Antibody variants against a Flavobacteriaceae DUF2141 protein

The site on this DUF2141 domain-containing protein from Flavobacteriaceae poses a problem of mixed chemistry. Its strands and loops set small hydrophobic side chains among lysines, acids and exposed backbone, so a binder must cover nonpolar patches without leaving buried polar groups unpaired. All structures and outcomes here were computed, and none was verified by measurement.

Target: MKTRTLIFLLTVLVSFQTITAQKSKSNIAVTITNIDSADGTIKVGLYKQKENFLKQPYKALSIKAKKGKVHVVFENIQQGEYAISLYHDEDDNQKLNTIIGIPTEPYGTSNNAKGKFGPPKWEDAKFTLSDKNVEQSIQL

Starting antibody Fv: VH: EVQLVQSGAEVKKPGASVKVSCKASGYTYNEFYIHWVRQAPGQGLEWIGGIKLGDDDTIYRRKFQGRVTMTADTSTSTVYMELSSLRSEDTAVYYCARENNQAFAYWGQGTLVTVSS VL: DVQVTQSPSSLSASVGDRVTITCRSSQSLKDFFGFNQLSWYLHKPGKAPQLLIYEGSKRASGVPDRFSGSGSGTDFTLTISSLQPEDFATYYCMQGLNMKYTFGQGTKVEIK

Modelled complex:
């Protein structure tokens, strides 16, 4: 029966997709460097999609600031493309302080991406997470 | 799976110190915050402070500043909370908890500390 | 210096009832990324506290669907849609803005 064969093939495909998804969780380790002040916290955003980049992160972490460098880890993240943007909120006001739209607090982005005439672009900041852990070193 | 195992119950006299341990296991990364939270009889939960395993950075609640000391032994994945100059109002169950996303997702079993004459 | 206040301090309810607990913060708990730094815990005597809700509305792993969190900024609500026998406990909200934690005073949910 042609219908029974189609149902069997769909069942097998779903099983393979499920197994692959379970094997694709890894960690994203972030080393944040060039921290000039121990004041406040560093706010770290993980972005999953280009249209949400620098607007709505998929996940976020905070870590207490320390001169030099700090480490944070996003644990058990599904395989895919991601970008990171972070800033040092020196006065803990939950805002990226700016003057005429230009950040006055230290900030950084994955791959140390920079914008030429504006914020960094997803295409420059993105990285791939596969079945192995990823490390990003981001300078403020 | 993440597990936090605390040291056993303690009975202390006023003016003494107590040191409670919390051993963490079942994680793939060893730089995270462990926090201490207590509950006195008939009272609510009270955050005491936290320490980052891996670099020993501490955050103490102001109320406990000067009486609490938190230390960590990264090689054994164990943190310690020492509370000095104990008073009867320090009688409580003391919990350690691991922070995830500014929330406490994993908790130790609790350690009863009794301060009595 | 962020304070959170729960209401009510206690309530009596029957199995199957809908229960609502509120938590009000002295300042906004919404961070730069738009995440609310507010979590909810269940606590029974002799047991460790259990995380129910984080970031205002996200259910922690293994928490039944009858538990939901809502609200934003300064006003948050925990709802238990149909109270079960195991839900009689004390509930706490906790704010975590800037990694400085404050618990509410607790809400005891008792059998009517």
């Amino acid at each position: 029966m042609k219908t029974r064969t189609l149902i069997f093939l769909l069942t097998v495909l779903v099983s393979f997709q499920t197994i692959t998804a379970q094997k694709s969780k890894s960690n994203i380790a972030v080393t944040i460097t060039n921290i000039d002040s121990a004041d406040g916290t560093i706010k770290v955003g993980l972005y999953k999609q280009k249209e949400n980049f620098l607007k709505q992160p998929y996940k976020a972490l905070s870590i207490k600031a320390k001169k030099g460098k700090v480490h944070v880890v996003f644990e058990n993240i599904q395989q895919g493309e991601y970008a990171i943007s972070l800033y040092h909120d020196e006065d803990d006001n939950q805002k990226l302080n700016t003057i005429i739209g230009i950040p006055t607090e230290p900030y950084g982005t994955s791959n140390n991406a920079k914008g030429k005439f504006g914020p960094p672009k997803w295409e420059d900041a993105k990285f791939t997470l596969s079945d192995k852990n990823v490390e990003q070193s981001i300078q403020l | 799976e993440v597990q936090l195992v605390q040291s056993g119950a303690e009975v202390k006299k006023p003016g003494a110190s107590v040191k409670v341990s919390c051993k963490a296991s079942g994680y793939t990364y060893n730089e995270f915050y462990i926090h201490w939270v207590r509950q006195a009889p008939g009272q609510g939960l009270e955050w005491i402070g936290g320490i980052k395993l891996g670099d020993d950075d501490t955050i103490y609640r102001r109320k406990f500043q000067g009486r609490v000391t938190m230390t960590a032994d990264t090689s054994t994945s164990t943190v310690y909370m020492e509370l000095s100059s104990l008073r009867s109002e320090d009688t409580a169950v003391y919990y350690c908890a691991r922070e995830n996303n500014q929330a406490f997702a994993y908790w130790g079993q609790g350690t009863l500390v009794t301060v009595s004459s | 210096d962020v304070q959170v206040t729960q209401s009510p301090s206690s309530l009596s309810a029957s199995v199957g009832d809908r229960v609502t607990i509120t938590c009000r913060s002295s300042q906004s708990l919404k961070d730069f990324f738009g995440f609310n730094q507010l979590s909810w815990y269940l606590h029974k005597p002799g047991k460790a506290p259990q995380l129910l809700i984080y970031e205002g509305s996200k259910r922690a792993s293994g928490v039944p669907d009858r538990f939901s969190g809502s609200g934003s900024g300064t006003d948050f609500t925990l709802t238990i849609s149909s109270l079960q026998p195991e839900d009689f406990a004390t509930y706490y909200c906790m704010q975590g803005l800037n990694m400085k934690y404050t618990f509410g005073q607790g809400t005891k949910v008792e059998i009517k």

Numbering runs sequentially along each chain. Antibody residues are marked heavy or light, and all others belong to the target. Each variant was built on the running best, initially the starting design, and compared with it.

The first variant combined heavy E31K with light F35V. The glutamate, in CDR-H1, had rested against target H71, and the phenylalanine, in CDR-L1, against P57, K59 and A60. The pair was predicted to worsen binding greatly, and the antibody could not be placed reliably. Valine may be too short to cover the ring's patch, though the charge reversal could also have mattered.

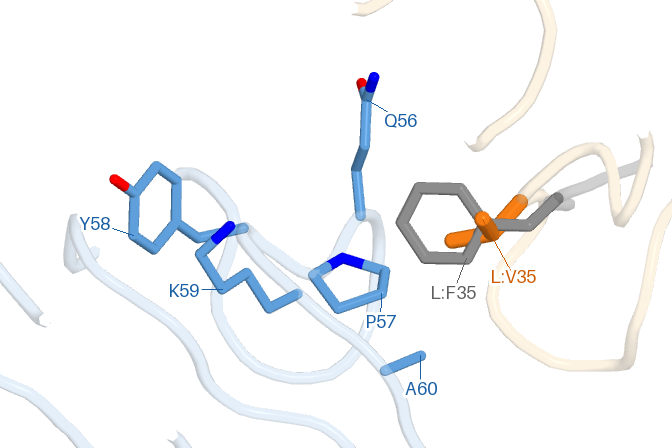
Light F35V beside target Q56 through A60, with the old side chain gray, the new one orange and target residues blue. Each close-up shows one of several predicted models, with close polar atoms joined by dashes; the text counts only contacts that most of the models share.

Heavy Y29D/Y33L replaced tyrosines that had touched target V73 and I63, respectively. With these changes, the target was expected to find the antibody a far looser partner. No dependable binding geometry emerged. Both rings had covered hydrophobic strand residues, which would probably suit a charged aspartate especially poorly.

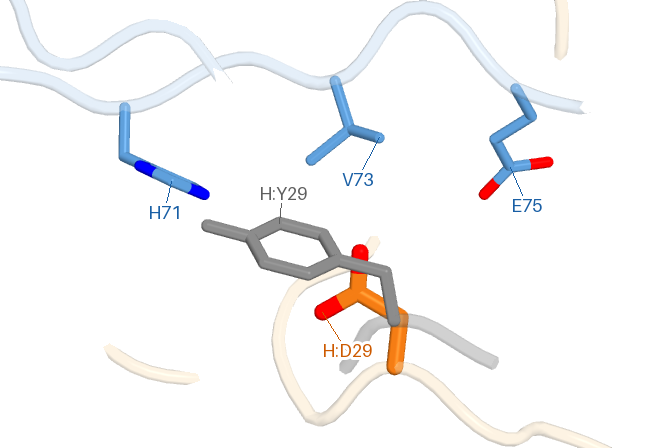
Heavy Y29D beside target H71, V73 and E75.

Light F32Y/L97I altered a ring lying against target Y87, Q94, K95 and L96, and a CDR-L3 leucine touching Q94. The predicted binding outlook was neutral, and neither change was kept. Tyrosine retained those neighbors except Q94, isoleucine still met Q94, and heavy Y29 picked up E75. These conservative replacements apparently preserved enough of the original shape.

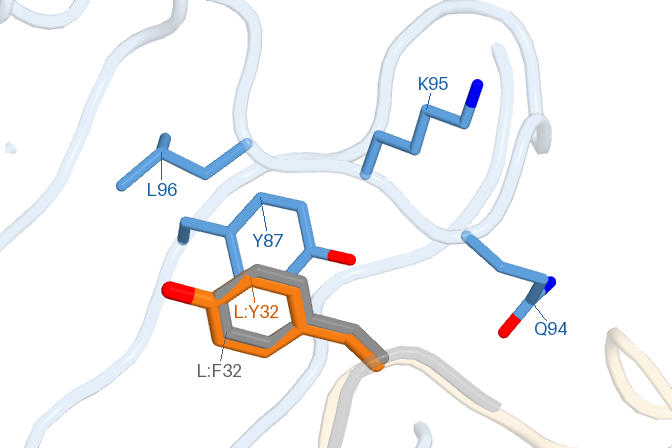
Light F32Y beside target Y87, Q94, K95 and L96.

Light L97N/N98K changed the same leucine and an asparagine that had hydrogen-bonded to target K43, Q94 and the D92 backbone. Modelled binding stayed about the same, so the running best stood. Light N97 only grazed Q94, while light K98 kept the backbone bond and lay along D92 and Q94. Elsewhere, heavy Y29 gained N27 and light F32 gained K43, but heavy I59 lost K64. The bonds to K43 and Q94 seemed replaceable.

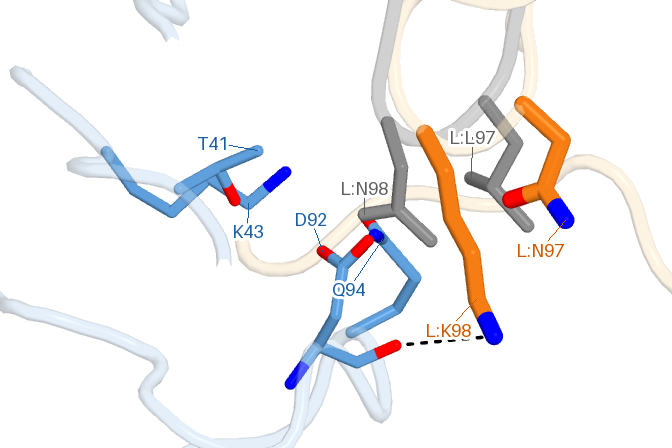
Light L97N/N98K beside target T41, K43, D92 and Q94.

Light F33M/F35Y changed two rings that shared target P57 and A60, the first also reaching K43, V44 and G45, the second K59. The antibody was predicted to become a much looser partner, with no trustworthy placement. Flexible methionine may have replaced a flat ring poorly, or the added hydroxyl may have been costly to bury.

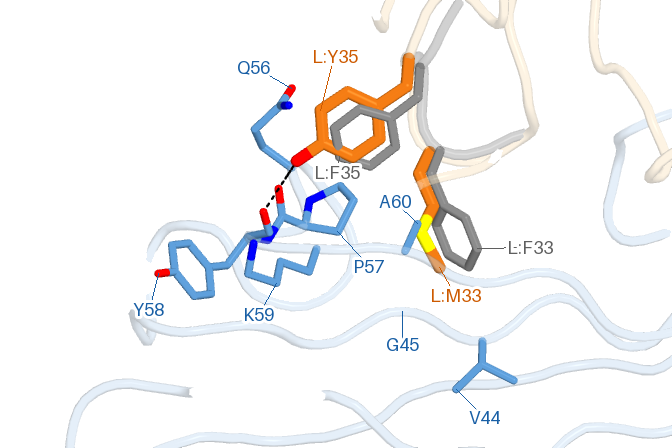
Light F33M/F35Y beside target V44, G45 and Q56 through A60.

Heavy E31R/D55L removed the glutamate against target H71 and a CDR-H2 aspartate that just brushed K66. The computed outlook was strongly negative, and the new contacts could not be assigned. Losing two acids and adding an arginine plausibly worked against a surface bearing several lysines.

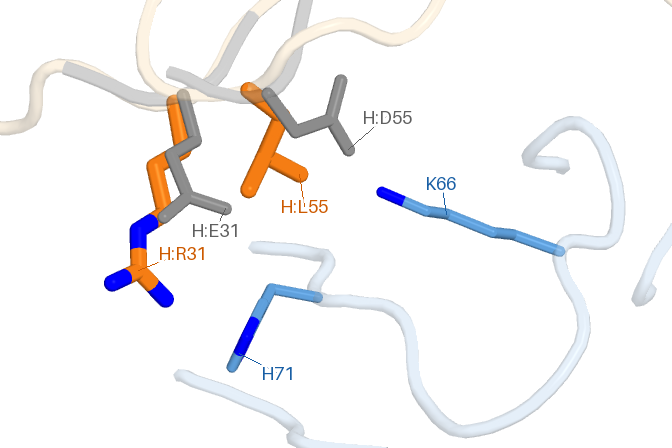
Heavy E31R/D55L beside target K66 and H71.

Heavy I59F with light F33V enlarged a side chain touching target K64 and shrank the one covering K43, V44, G45, P57 and A60. Together they sharply worsened predicted binding and left the complex uncertain. This second setback on replacing light F33 suggested that its ring mattered, although crowding at K64 was also possible.

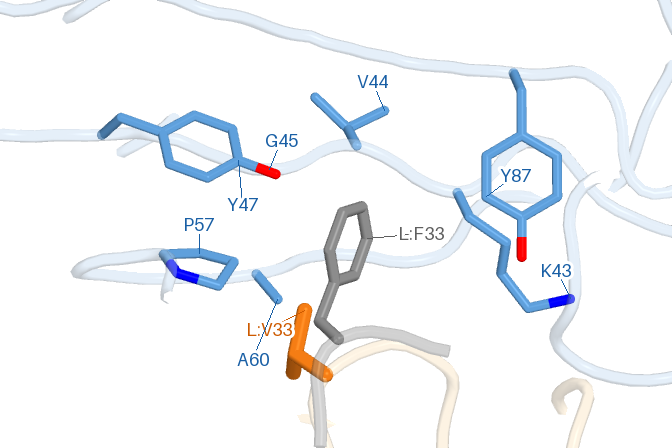
Light F33V beside target K43, V44, G45, Y47, P57, A60 and Y87.

Light N98I/M99G replaced the asparagine bonded to target K43, D92 and Q94 and the methionine lying on S62 and I63. The target was expected to find this a far looser partner, and no convincing arrangement was obtained. Isoleucine cannot form side-chain hydrogen bonds, while glycine probably left a gap and made CDR-L3 more flexible.

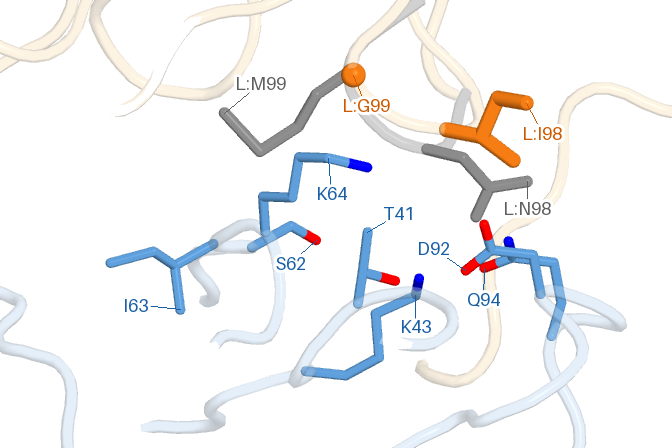
Light N98I/M99G, overlaid on the earlier design's pose, beside target K43, S62, I63, D92 and Q94.

Heavy R98Y with light F32W changed a CDR-H3 arginine salt-bridged to target E75 and the ring against Y87 and Q94 through L96. The predicted outlook was very poor, with the interface unresolved. Either the lost charge pair or the bulk of tryptophan could have been responsible.

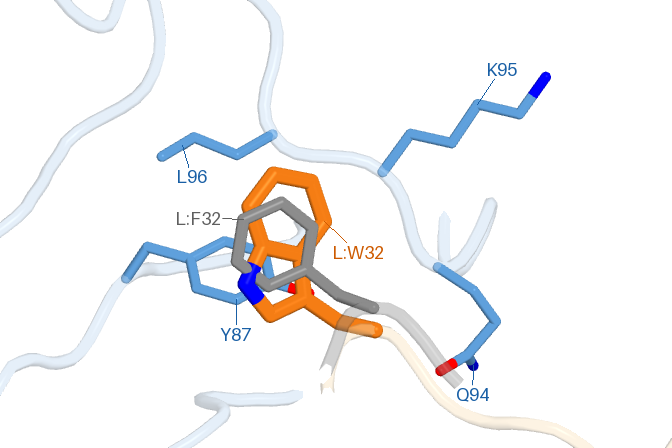
Light F32W beside target Y87, Q94, K95 and L96.

Light F35I/N98Y replaced the ring on target P57, K59 and A60 and the asparagine bonded to K43, D92 and Q94. Predicted binding worsened. The antibody shifted, with isoleucine only skimming P57 and A60 and tyrosine resting on D92 and Q94. New hydrogen bonds, from the heavy T58 backbone to K64 and from heavy Q102 to S62, apparently did not offset the lost contacts.

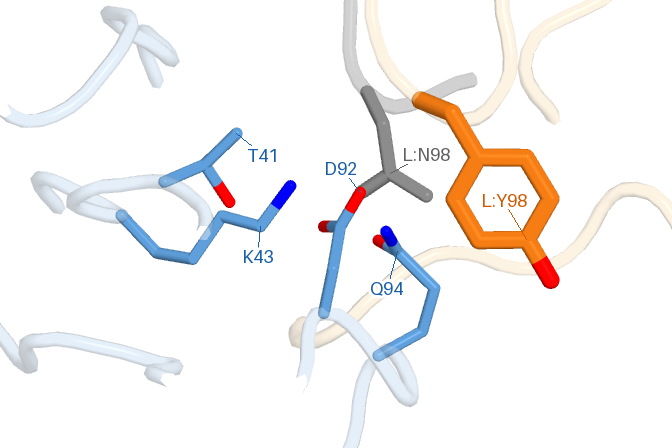
Light N98Y beside target T41, K43, D92 and Q94.

Heavy E31F with light F32R changed the glutamate on target H71 and the ring against Y87 and Q94 through L96. This made a tighter predicted partner, which became the running best. Heavy F31 covered both H71 and V73, and nearby heavy Y29 gained N27, A29 and N133. Light R32 kept the old neighbors except L96. Broader nonpolar coverage of the strands by CDR-H1 was the likelier source of the gain.

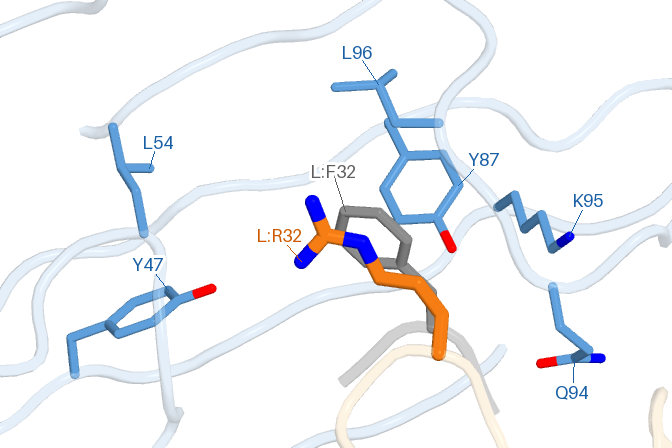
Light F32R beside target Y47, L54, Y87, Q94, K95 and L96.

Heavy L53Q with light R32F changed a leucine that had no persistent target contact and reverted the arginine touching Y87, Q94 and K95. The computed outlook was positive, and both changes were carried forward. The restored ring met those residues plus K43 and L96, and its backbone hydrogen-bonded to Q94, although heavy Q102 lost its packing on S62 and light N98 its bond to D92. Phenylalanine probably filled this spot better. Heavy Q53 made no lasting contact that would explain a contribution.

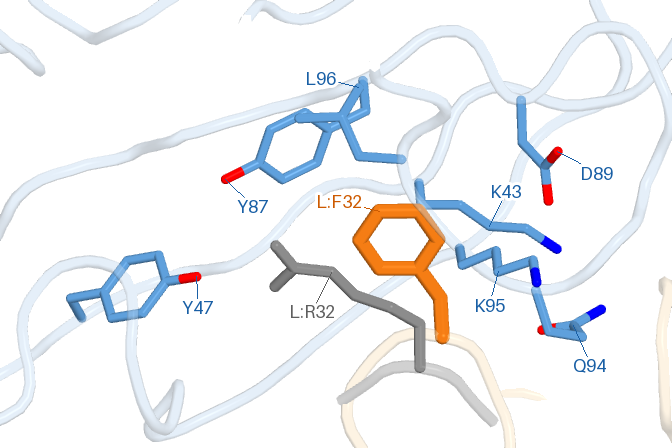
Light R32F beside target K43, Y87, D89, Q94, K95 and L96.

Heavy R98N with light F32H replaced the arginine paired with target E75 and the newly restored ring among K43, Y87 and Q94 through L96. Predicted binding fell steeply. Asparagine found no stable partner, and histidine kept only Y87 and Q94. Heavy Y29 also lost N27, N133 and E135, though some contacts formed elsewhere. The missing salt bridge and the smaller, more polar ring may both have contributed.

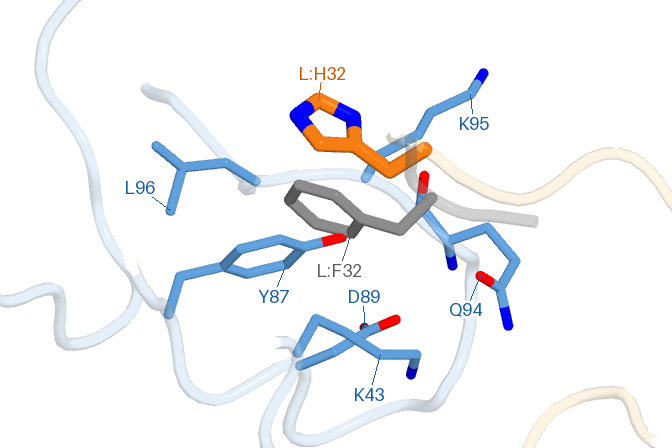
Light F32H beside target K43, Y87, D89, Q94, K95 and L96.

Heavy K52H with light N98Y changed a lysine bonded to the target H71 backbone and the asparagine that bonded to K43 and Q94 and touched D92. The target was expected to find this a tighter partner, and it became the running best. Histidine kept the backbone bond and added packing against I63 and H71, while tyrosine simply leaned on Q94. Heavy F31 reached V72, heavy D57 formed a salt bridge with K64, and heavy Q102 bonded to S62. A closer fit around CDR-H2 may explain the gain, and the result suggested that light F35I had been the main liability when paired with this tyrosine.

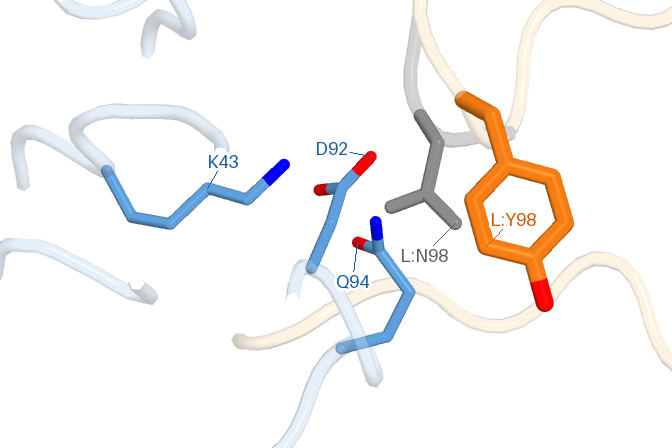
Light N98Y beside target K43, D92 and Q94.

Heavy F32L/D57E altered a CDR-H1 ring on target V73 and E75 and the aspartate paired with K64. The predicted outlook was strongly negative. Glutamate preserved the salt bridge and touched K66, but leucine scarcely reached V73, the antibody moved, and heavy Y29 lost N27, A29 and N133. The ring may have braced its whole loop against the strands.

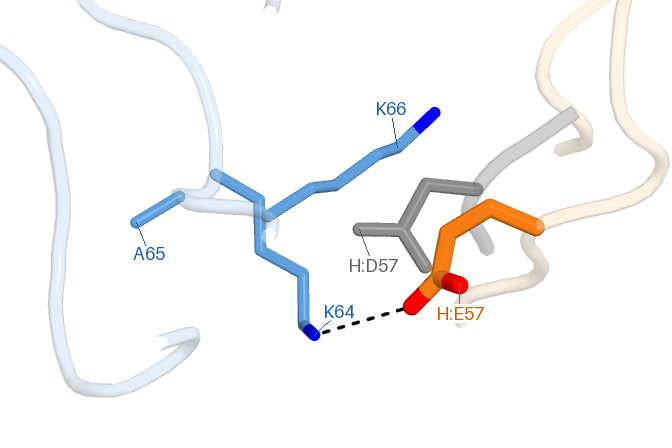
Heavy D57E beside target K64, A65 and K66.

Heavy F31I/R98S replaced the ring spanning target A29, H71, V72 and V73 and the arginine paired with E75. Modelled binding became far worse, and no reliable complex was found. Branched isoleucine probably could not match the ring's coverage, and serine could not supply the charge.

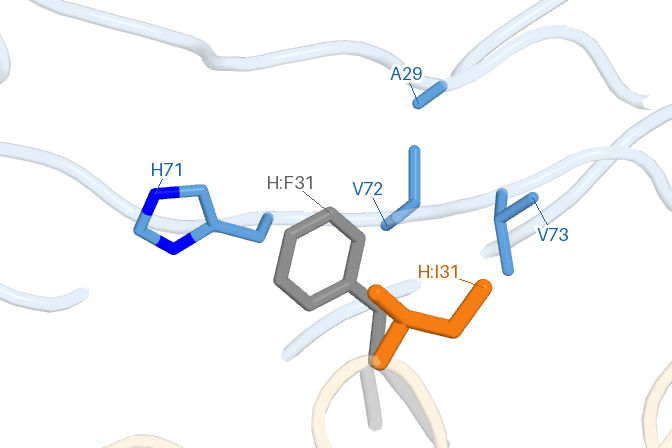
Heavy F31I, overlaid on the earlier design's pose, beside target A29, H71, V72 and V73.

Heavy G54Y/N101I changed a glycine with no consistent contact and an asparagine that touched target L61 and bonded to the A60 backbone. The antibody was predicted to be an essentially unchanged partner, and the variant was not kept. Tyrosine and neighboring heavy D55 both met H71, while isoleucine lay against K59 and L61. The extra packing may have merely balanced the lost hydrogen bond.

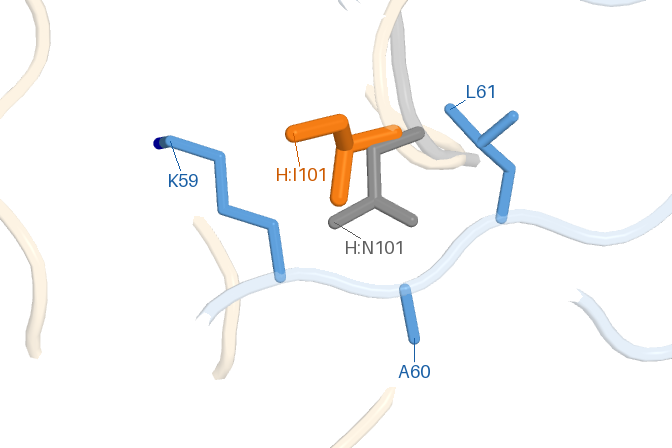
Heavy N101I beside target K59, A60 and L61.

The overall best carried heavy E31F/K52H/L53Q and light N98Y. It ranked far above the start in the predictions, and its interface was modelled with confidence.

Final sequence: VH: EVQLVQSGAEVKKPGASVKVSCKASGYTYNFFYIHWVRQAPGQGLEWIGGIHQGDDDTIYRRKFQGRVTMTADTSTSTVYMELSSLRSEDTAVYYCARENNQAFAYWGQGTLVTVSS VL: DVQVTQSPSSLSASVGDRVTITCRSSQSLKDFFGFNQLSWYLHKPGKAPQLLIYEGSKRASGVPDRFSGSGSGTDFTLTISSLQPEDFATYYCMQGLYMKYTFGQGTKVEIK

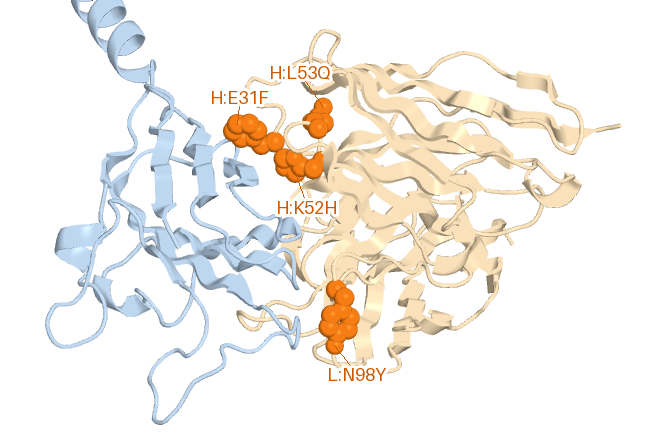
The whole final complex, with the target pale blue, the binder pale orange and side chains that differ from the start as orange spheres.

Because changes always came in pairs, preferences at single positions remain inferences. The predictions favored aromatic coverage of two areas. Heavy Y29, F31 and F32 covered the strand surface around target V73, with heavy Y33 and H52 nearby on I63. Light F33 and F35 covered P57 and A60, while light F32 lay between Y87 and the Q94 loop, where tyrosine was also tolerated.

Around these rings, the predictions favored heavy R98 opposite target E75, an acid at heavy 57 opposite K64, a hydrogen bond from heavy 52 to the H71 backbone, and light M99 against S62 and I63. Light 97 and 98 and heavy 54 and 101 appeared more permissive. The predictions argued against trading the central rings for aliphatic or acidic side chains, placing a positive charge at heavy 31, or removing heavy R98. New contacts tended to help most when the existing rings and salt bridges stayed in place.